Scientist: What is the target?

Colleague: An HMA domain-containing protein from Mycoplasmatota, possibly just one domain of it. The binder is a nanobody.

Scientist: These are the starting sequences, each numbered sequentially along its chain.

Target: MTTTRRFSVPIKCASCNVTFEKLFSKYEDLQWFANVSEKILKIVADEEKYSDEFIEELLKSVGYVAERID

Nanobody: QVKLEESGGGSVQAGGSLRLSCAASGHLGSNVVMGWFRQVPGKEREGVARILTSIDLPWYADSVRDRFTISQDNAKNTVYLQMNSLKLEDTAIYYCTLVDFDPRPGGRRLEVWGQGTQVTVSS

In silico complex, binder last:
Amino acid sequence: MTTTRRFSVPIKCASCNVTFEKLFSKYEDLQWFANVSEKILKIVADEEKYSDEFIEELLKSVGYVAERID
Amino acid sequence: QVKLEESGGGSVQAGGSLRLSCAASGHLGSNVVMGWFRQVPGKEREGVARILTSIDLPWYADSVRDRFTISQDNAKNTVYLQMNSLKLEDTAIYYCTLVDFDPRPGGRRLEVWGQGTQVTVSS
Repeated sequence: MTTTRRFSVPIKCASCNVTFEKLFSKYEDLQWFANVSEKILKIVADEEKYSDEFIEELLKSVGYVAERID
Repeated sequence: QVKLEESGGGSVQAGGSLRLSCAASGHLGSNVVMGWFRQVPGKEREGVARILTSIDLPWYADSVRDRFTISQDNAKNTVYLQMNSLKLEDTAIYYCTLVDFDPRPGGRRLEVWGQGTQVTVSS
């Protein structure tokens, strides 16, 4: 089932949306939404297909240490 | 089952260049990050550069950004680290690393480290 998950991500720059677009673009059934001022990345996807650990590892690959907050 | 073959490294004067190579063999999934960590004896390992190979998306530590370039040859499962404008502080053992991770809960996560390659920068 598709769920909404929120991750605390140390978003520091205006170009972070470009990085997230590149990172998540190949996962067509995954939607993402970044709130730069609150430092939150929201993921809308199936948890059985895209685990928390997978999302965290993808973010780590581009230098973000993320933590699920909900 | 996954093996890393490292090459390159050695000694160079400050301001010089070196190129590291790392070739992966074995069964790889579709989510692979390859790159390098480095370690100065007595200190913790630090990330240098890595690349998410499926989308050719690099990352660099701030200390090497603009001096080092990571690239890949997908046909050979090989990554390259071009190290330019080398400084004394770049002296370390450089370890090739590979992470292959499954997106599903409880899925496979494979982490492989090379044996390390000495890079020595002298004045």

Where is the site?

Colleague: It spans the target's helical residues T19, K22, L23, F54, E57, L58 and K60 to V62, plus loop residues S25 to Y27, E47 to S51 and G63. Every structure and binding effect here is a model's prediction, not an experimental measurement.

Scientist: What does the swap I55V do in the nanobody's CDR2?

Colleague: The mutant ranks higher than the start and becomes the current lead. I55 rests against target L23, whereas V55 only grazes target K22 and S25. A shorter branched side chain may fit more easily, though the contacts don't explain the gain.

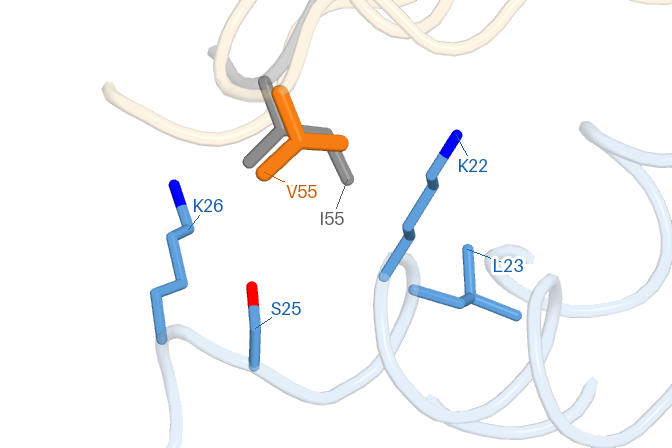
I55V near target K22, L23, S25 and K26, with the old side chain gray, the new one orange and target residues blue. Dashes in these pictures mark polar contacts in a single prediction; the discussion ignores those that don't recur across predictions.

Scientist: What about S54A in CDR2 with R104T in CDR3?

Colleague: Predicted affinity decreases sharply. Alanine loses the serine's hydrogen bond to target K26, and threonine hardly reaches target K49, which the arginine lies against. The nanobody's P103 and P105 also lose their hold on target S51, so the neighboring stretch of CDR3 may be unsettled.

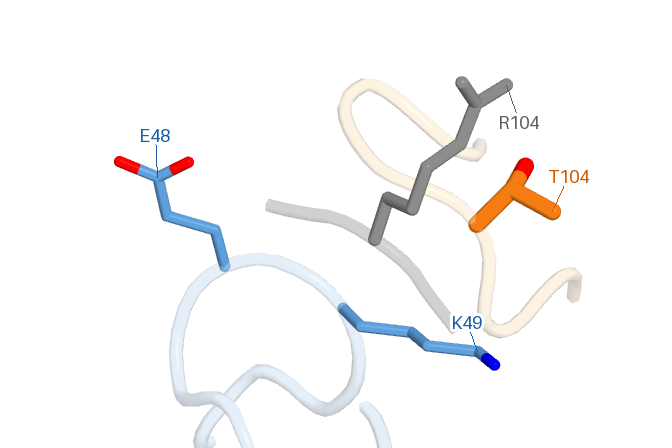
R104T beside target E48 and K49.

Scientist: And S30R in CDR1 with S54D?

Colleague: That mutant ranks far lower. D54 forms a salt bridge with target K26, but R30 loses the backbone hydrogen bond that S30 makes to that lysine. Arginine may be unwelcome near another positive charge, or aspartate may be costly to strip of water. The new salt bridge isn't enough for this pair.

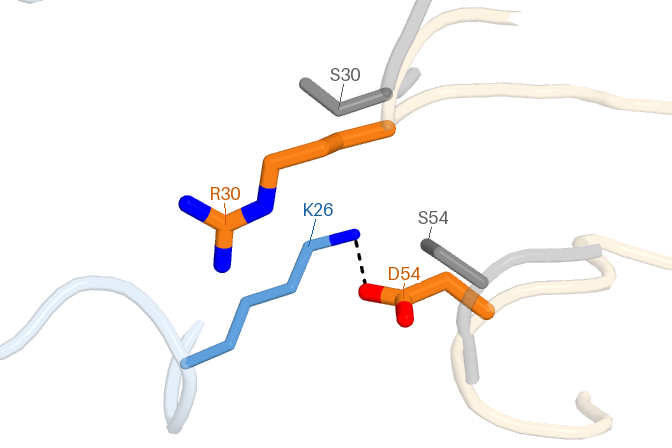
S54D and S30R around target K26.

Scientist: Suppose S30K comes with R104D.

Colleague: Together they are predicted to impair binding severely, and the nanobody has no reliable placement. In the current lead, S30 bonds to target K26 and R104 leans on target K49. Aspartate could be repelled by the target's nearby E48, but the swaps can't be judged separately.

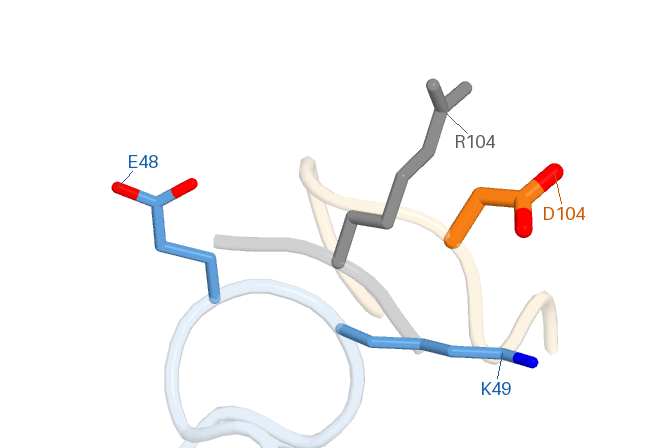
R104D near target E48 and K49.

Scientist: How do V32I in CDR1 and S54L fare?

Colleague: Predicted affinity increases, and both swaps enter the current lead. Position 32 makes no lasting target contact with either side chain. L54 trades the serine's hydrogen bond for nonpolar contact with target K26 and Y27. Lysine has a long hydrocarbon stem, which plausibly suits leucine, although I32 could contribute indirectly.

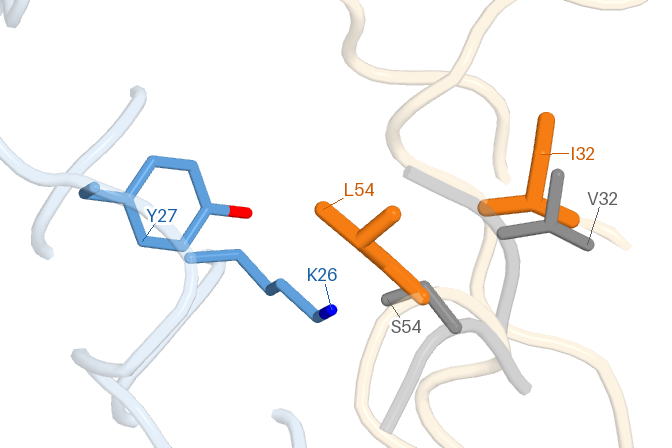
S54L and V32I with target K26 and Y27.

Scientist: What happens with V33I in CDR1 and R50Y in CDR2?

Colleague: The mutant ranks much lower. I33 makes fuller contact with target S61 than valine does, and Y50 still lies against S61, but the arginine's hydrogen bonding to the backbone of target K60 and S61 disappears. That loss probably outweighs the extra packing, and relief of the like-charge pairing between nanobody R109 and target K60 doesn't rescue it.

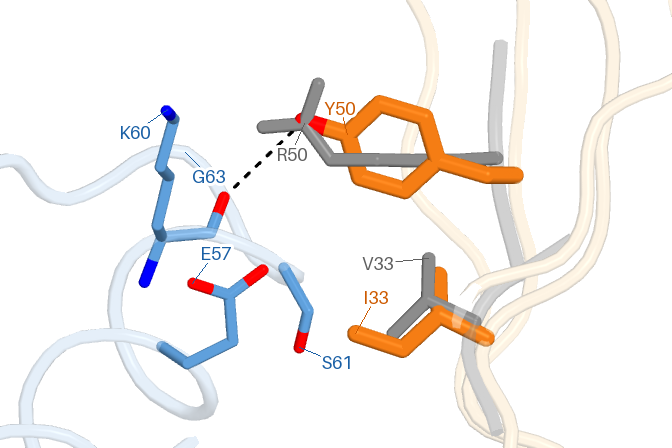
R50Y and V33I near target E57, K60, S61 and G63.

Scientist: And L52E alone, in CDR2?

Colleague: It is predicted to impair binding greatly, leaving the bound arrangement uncertain. L52 nestles against target L58, so glutamate would probably bury a charge on a hydrophobic patch.

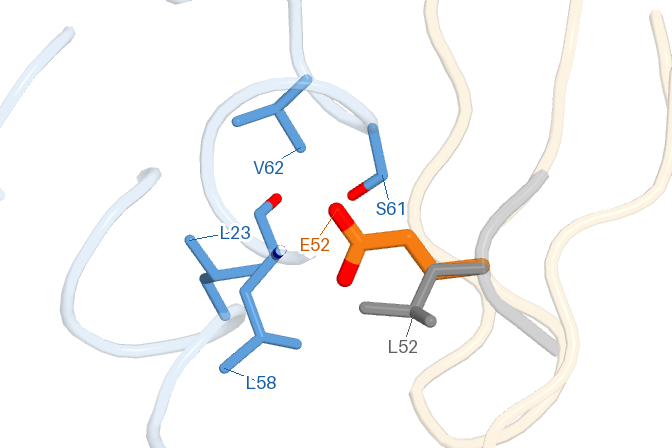
L52E overlaid on the current lead's pose, with target L23, L58, S61 and V62.

Scientist: What does P103W do in CDR3?

Colleague: Predicted affinity decreases steeply, and no dependable complex emerges. P103 sits against target F54. Tryptophan is hydrophobic too, but it may be too bulky, and it gives up the proline ring that restrains the loop.

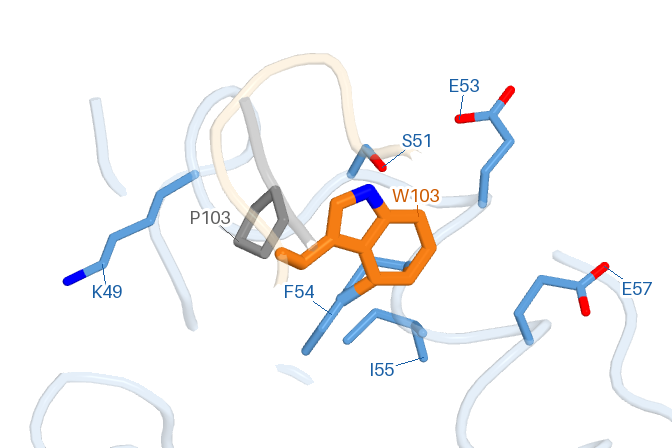
P103W among target K49, S51, E53, F54, I55 and E57.

Scientist: Take S30K and N31H in CDR1, along with L54S.

Colleague: This mutant ranks lower. Position 30 has no stable contact before or after. H31 keeps the asparagine's hydrogen bond to target Y27 and its contact with target F54, and adds packing against Y27. S54 makes a backbone hydrogen bond to target K26 but gives up leucine's nonpolar contacts, which may account for the drop.

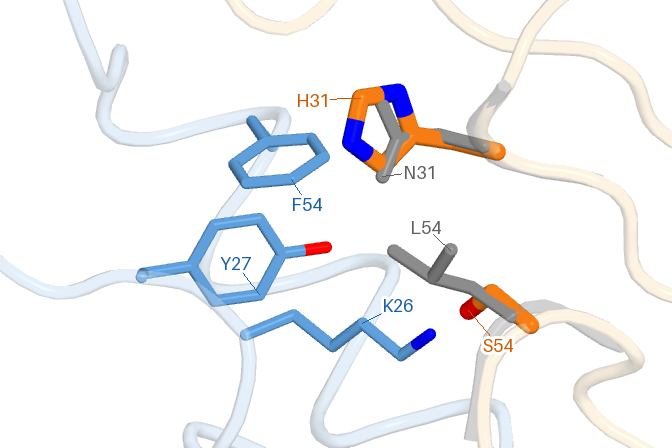
N31H and L54S with target K26, Y27 and F54.

Scientist: How about R50K by itself?

Colleague: It ranks far lower, with no trustworthy binding geometry. R50 lies against target S61 and hydrogen-bonds to the backbone of K60 and S61. Lysine keeps the charge, so the interface seems to need arginine's reach and its flat array of hydrogen-bond donors.

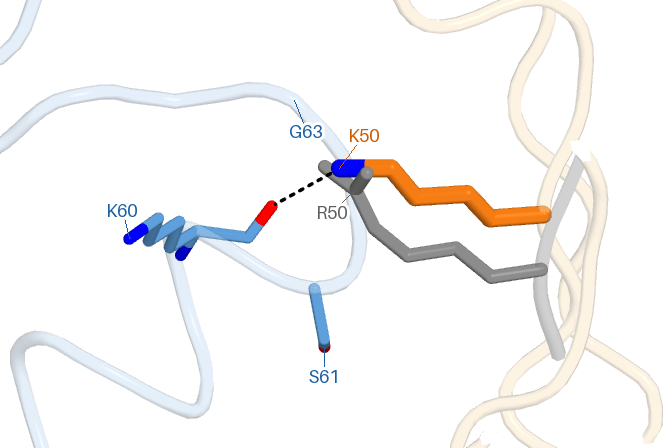
R50K near target K60, S61 and G63.

Scientist: And L52K combined with P103S?

Colleague: Predicted affinity decreases drastically, and the nanobody's position becomes doubtful. The swaps remove leucine from target L58 and proline from target F54. Either could hurt, since each puts a polar group against a nonpolar surface.

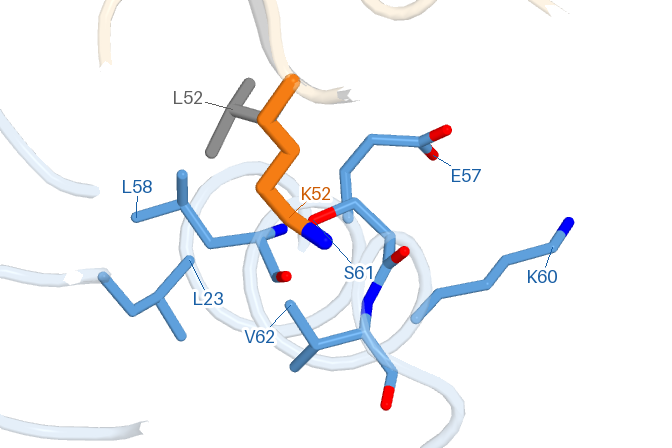
L52K overlaid on the current lead's pose, with target L23, E57, L58, K60, S61 and V62.

Scientist: What about D56G in CDR2?

Colleague: That swap is predicted to impair binding badly, with no clear docking arrangement. D56 makes a backbone hydrogen bond to target K22. Glycine could in principle preserve a backbone bond, so the contact alone doesn't explain the result. Its flexibility may loosen CDR2.

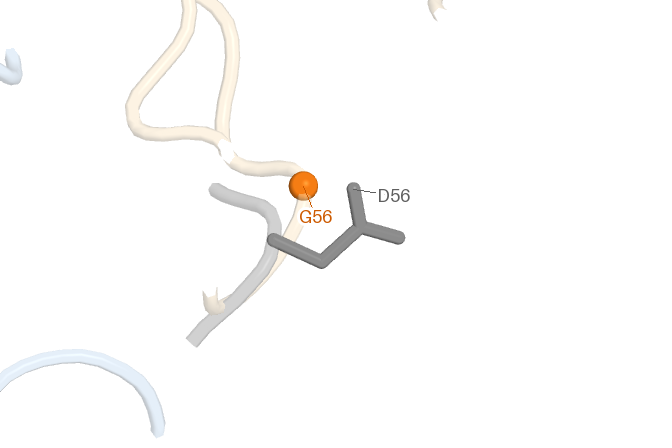
D56G, with no target residue close enough to be drawn.

Scientist: What follows from L57I in CDR2 and F101G in CDR3?

Colleague: The mutant ranks much lower and can't be placed with confidence. L57 fits against target K22, L23 and V62, while F101 covers target F54, E57 and L58. Losing the whole aromatic ring is the likelier cause, but isoleucine's different branching may also matter.

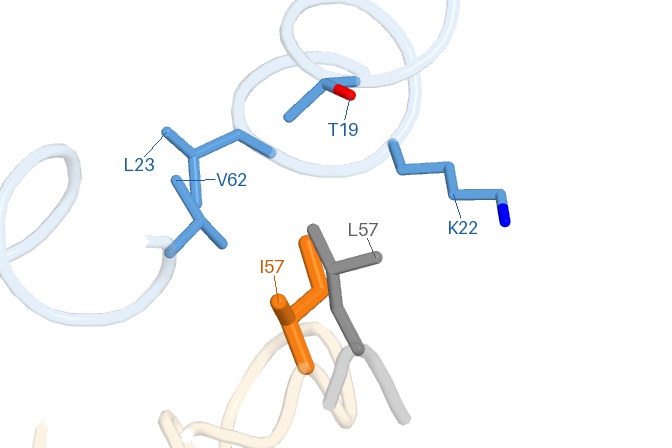
L57I beside target T19, K22, L23 and V62.

Scientist: What if N31H is paired with S30E?

Colleague: The pair is predicted to improve binding, so the current lead takes both. Like serine before it, E30 has no persistent target contact. H31 again retains the hydrogen bond to target Y27 and the contact with target F54, while adding packing against Y27. A polar ring plausibly suits these aromatic neighbors, though histidine's share of the gain isn't isolated.

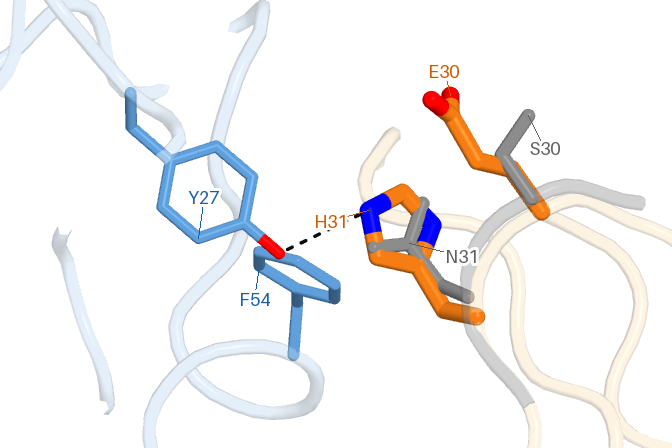
N31H and S30E with target Y27 and F54.

Scientist: How do L57F, F101Y and P103H do together?

Colleague: Predicted affinity decreases a great deal, and the modelled complex is unreliable. Nanobody L57 and F101 normally cover the hydrophobic surface around target L23, V62, F54 and L58. P103 touches F54 and, in the current lead, hydrogen-bonds through its backbone to target S51. Every replacement is larger, so crowding is a reasonable guess.

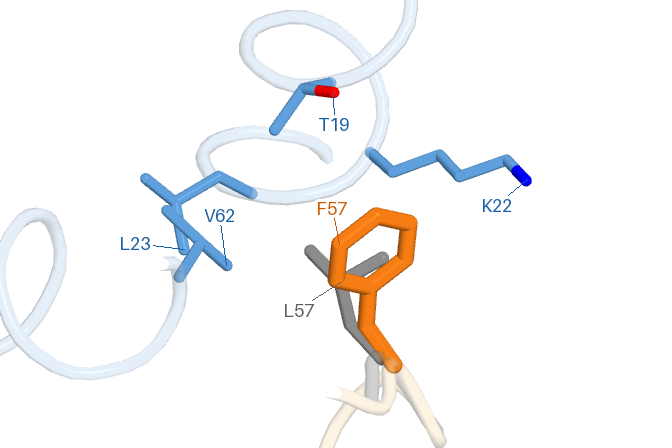
L57F overlaid on the current lead's pose, with target T19, K22, L23 and V62.

Scientist: And D100Q, G106R and G107S, all in CDR3?

Colleague: This mutant ranks higher and becomes the current lead. None of these positions touches the target consistently, before or after, but nanobody R109 gains packing against target E57. Replacing glycines may steady the loop, and the more positive charge may suit the target's nearby glutamates. Both explanations are inferences.

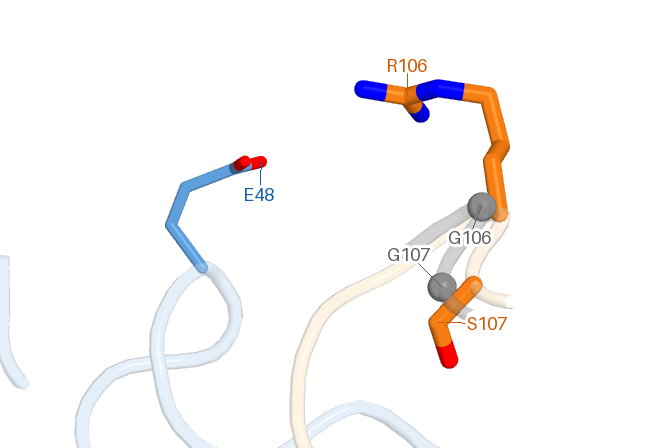
G106R and G107S near target E48.

Scientist: What about L57N with D102G in CDR3?

Colleague: They are predicted to impair binding heavily, and no convincing pose remains. Asparagine puts a polar amide where leucine meets target K22, L23 and V62. D102 only brushes target F54, but glycine there could slacken the loop between the nanobody's F101 and P103.

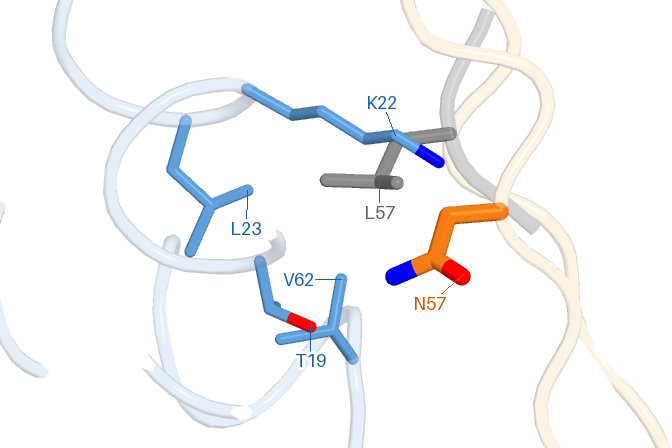
L57N beside target T19, K22, L23 and V62.

Scientist: And L54S with L110Y in CDR3?

Colleague: Predicted affinity decreases. Position 110 makes no regular target contact as leucine or tyrosine. L54 lies along target K26, which serine scarcely reaches. Both mutants that restore S54 rank lower, which supports leucine here, although each carries other swaps.

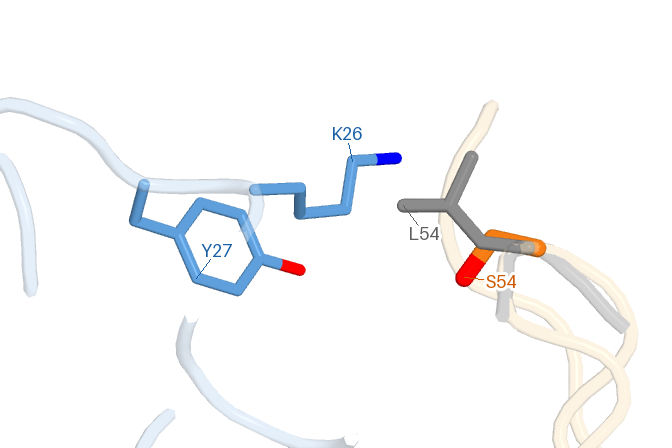
L54S near target K26 and Y27.

Scientist: Which design comes out best overall?

Colleague: The one carrying S30E, N31H, V32I, S54L, I55V, D100Q, G106R and G107S. It ranks far higher than the start, and its interface is predicted with confidence.

Final nanobody: QVKLEESGGGSVQAGGSLRLSCAASGHLGEHIVMGWFRQVPGKEREGVARILTLVDLPWYADSVRDRFTISQDNAKNTVYLQMNSLKLEDTAIYYCTLVQFDPRPRSRRLEVWGQGTQVTVSS

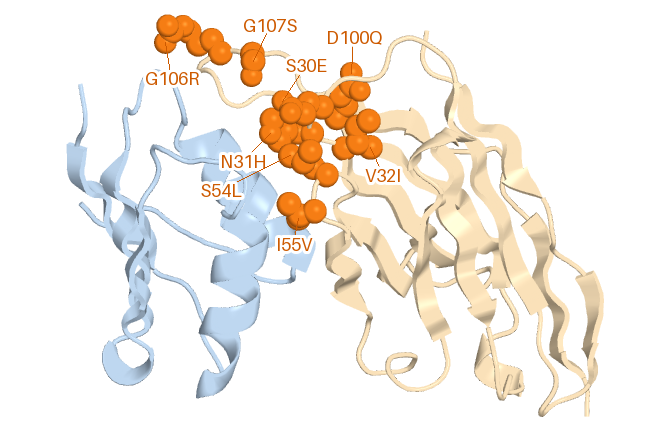
The whole final complex, with the target pale blue, the binder pale orange and side chains that differ from the start as orange spheres.

Scientist: So what does this target want from a binder?

Colleague: The predictions favor closely fitting hydrophobic side chains over its helices: nanobody L52 on target L58, L57 on L23 and V62, F101 on F54 and L58, and P103 on F54. The nanobody's W59 and P105 extend the contact surface, though neither is varied here.

For polar contacts, they favor nanobody R50 against the backbone of target K60 and S61, and a CDR3 shape that keeps P103 bonded to target S51 and R109 salt-bridged to target E57. At the edge, they lean toward nonpolar L54 and compact V55 along target K26, and H31 against target Y27 and F54.

They argue against a charge at nanobody position 52, a bulky ring at 103, glycine at 56 and even lysine at 50. Less certainly, since those swaps come in groups, they discourage replacing L57, F101 or R104, or putting a positive charge at position 30.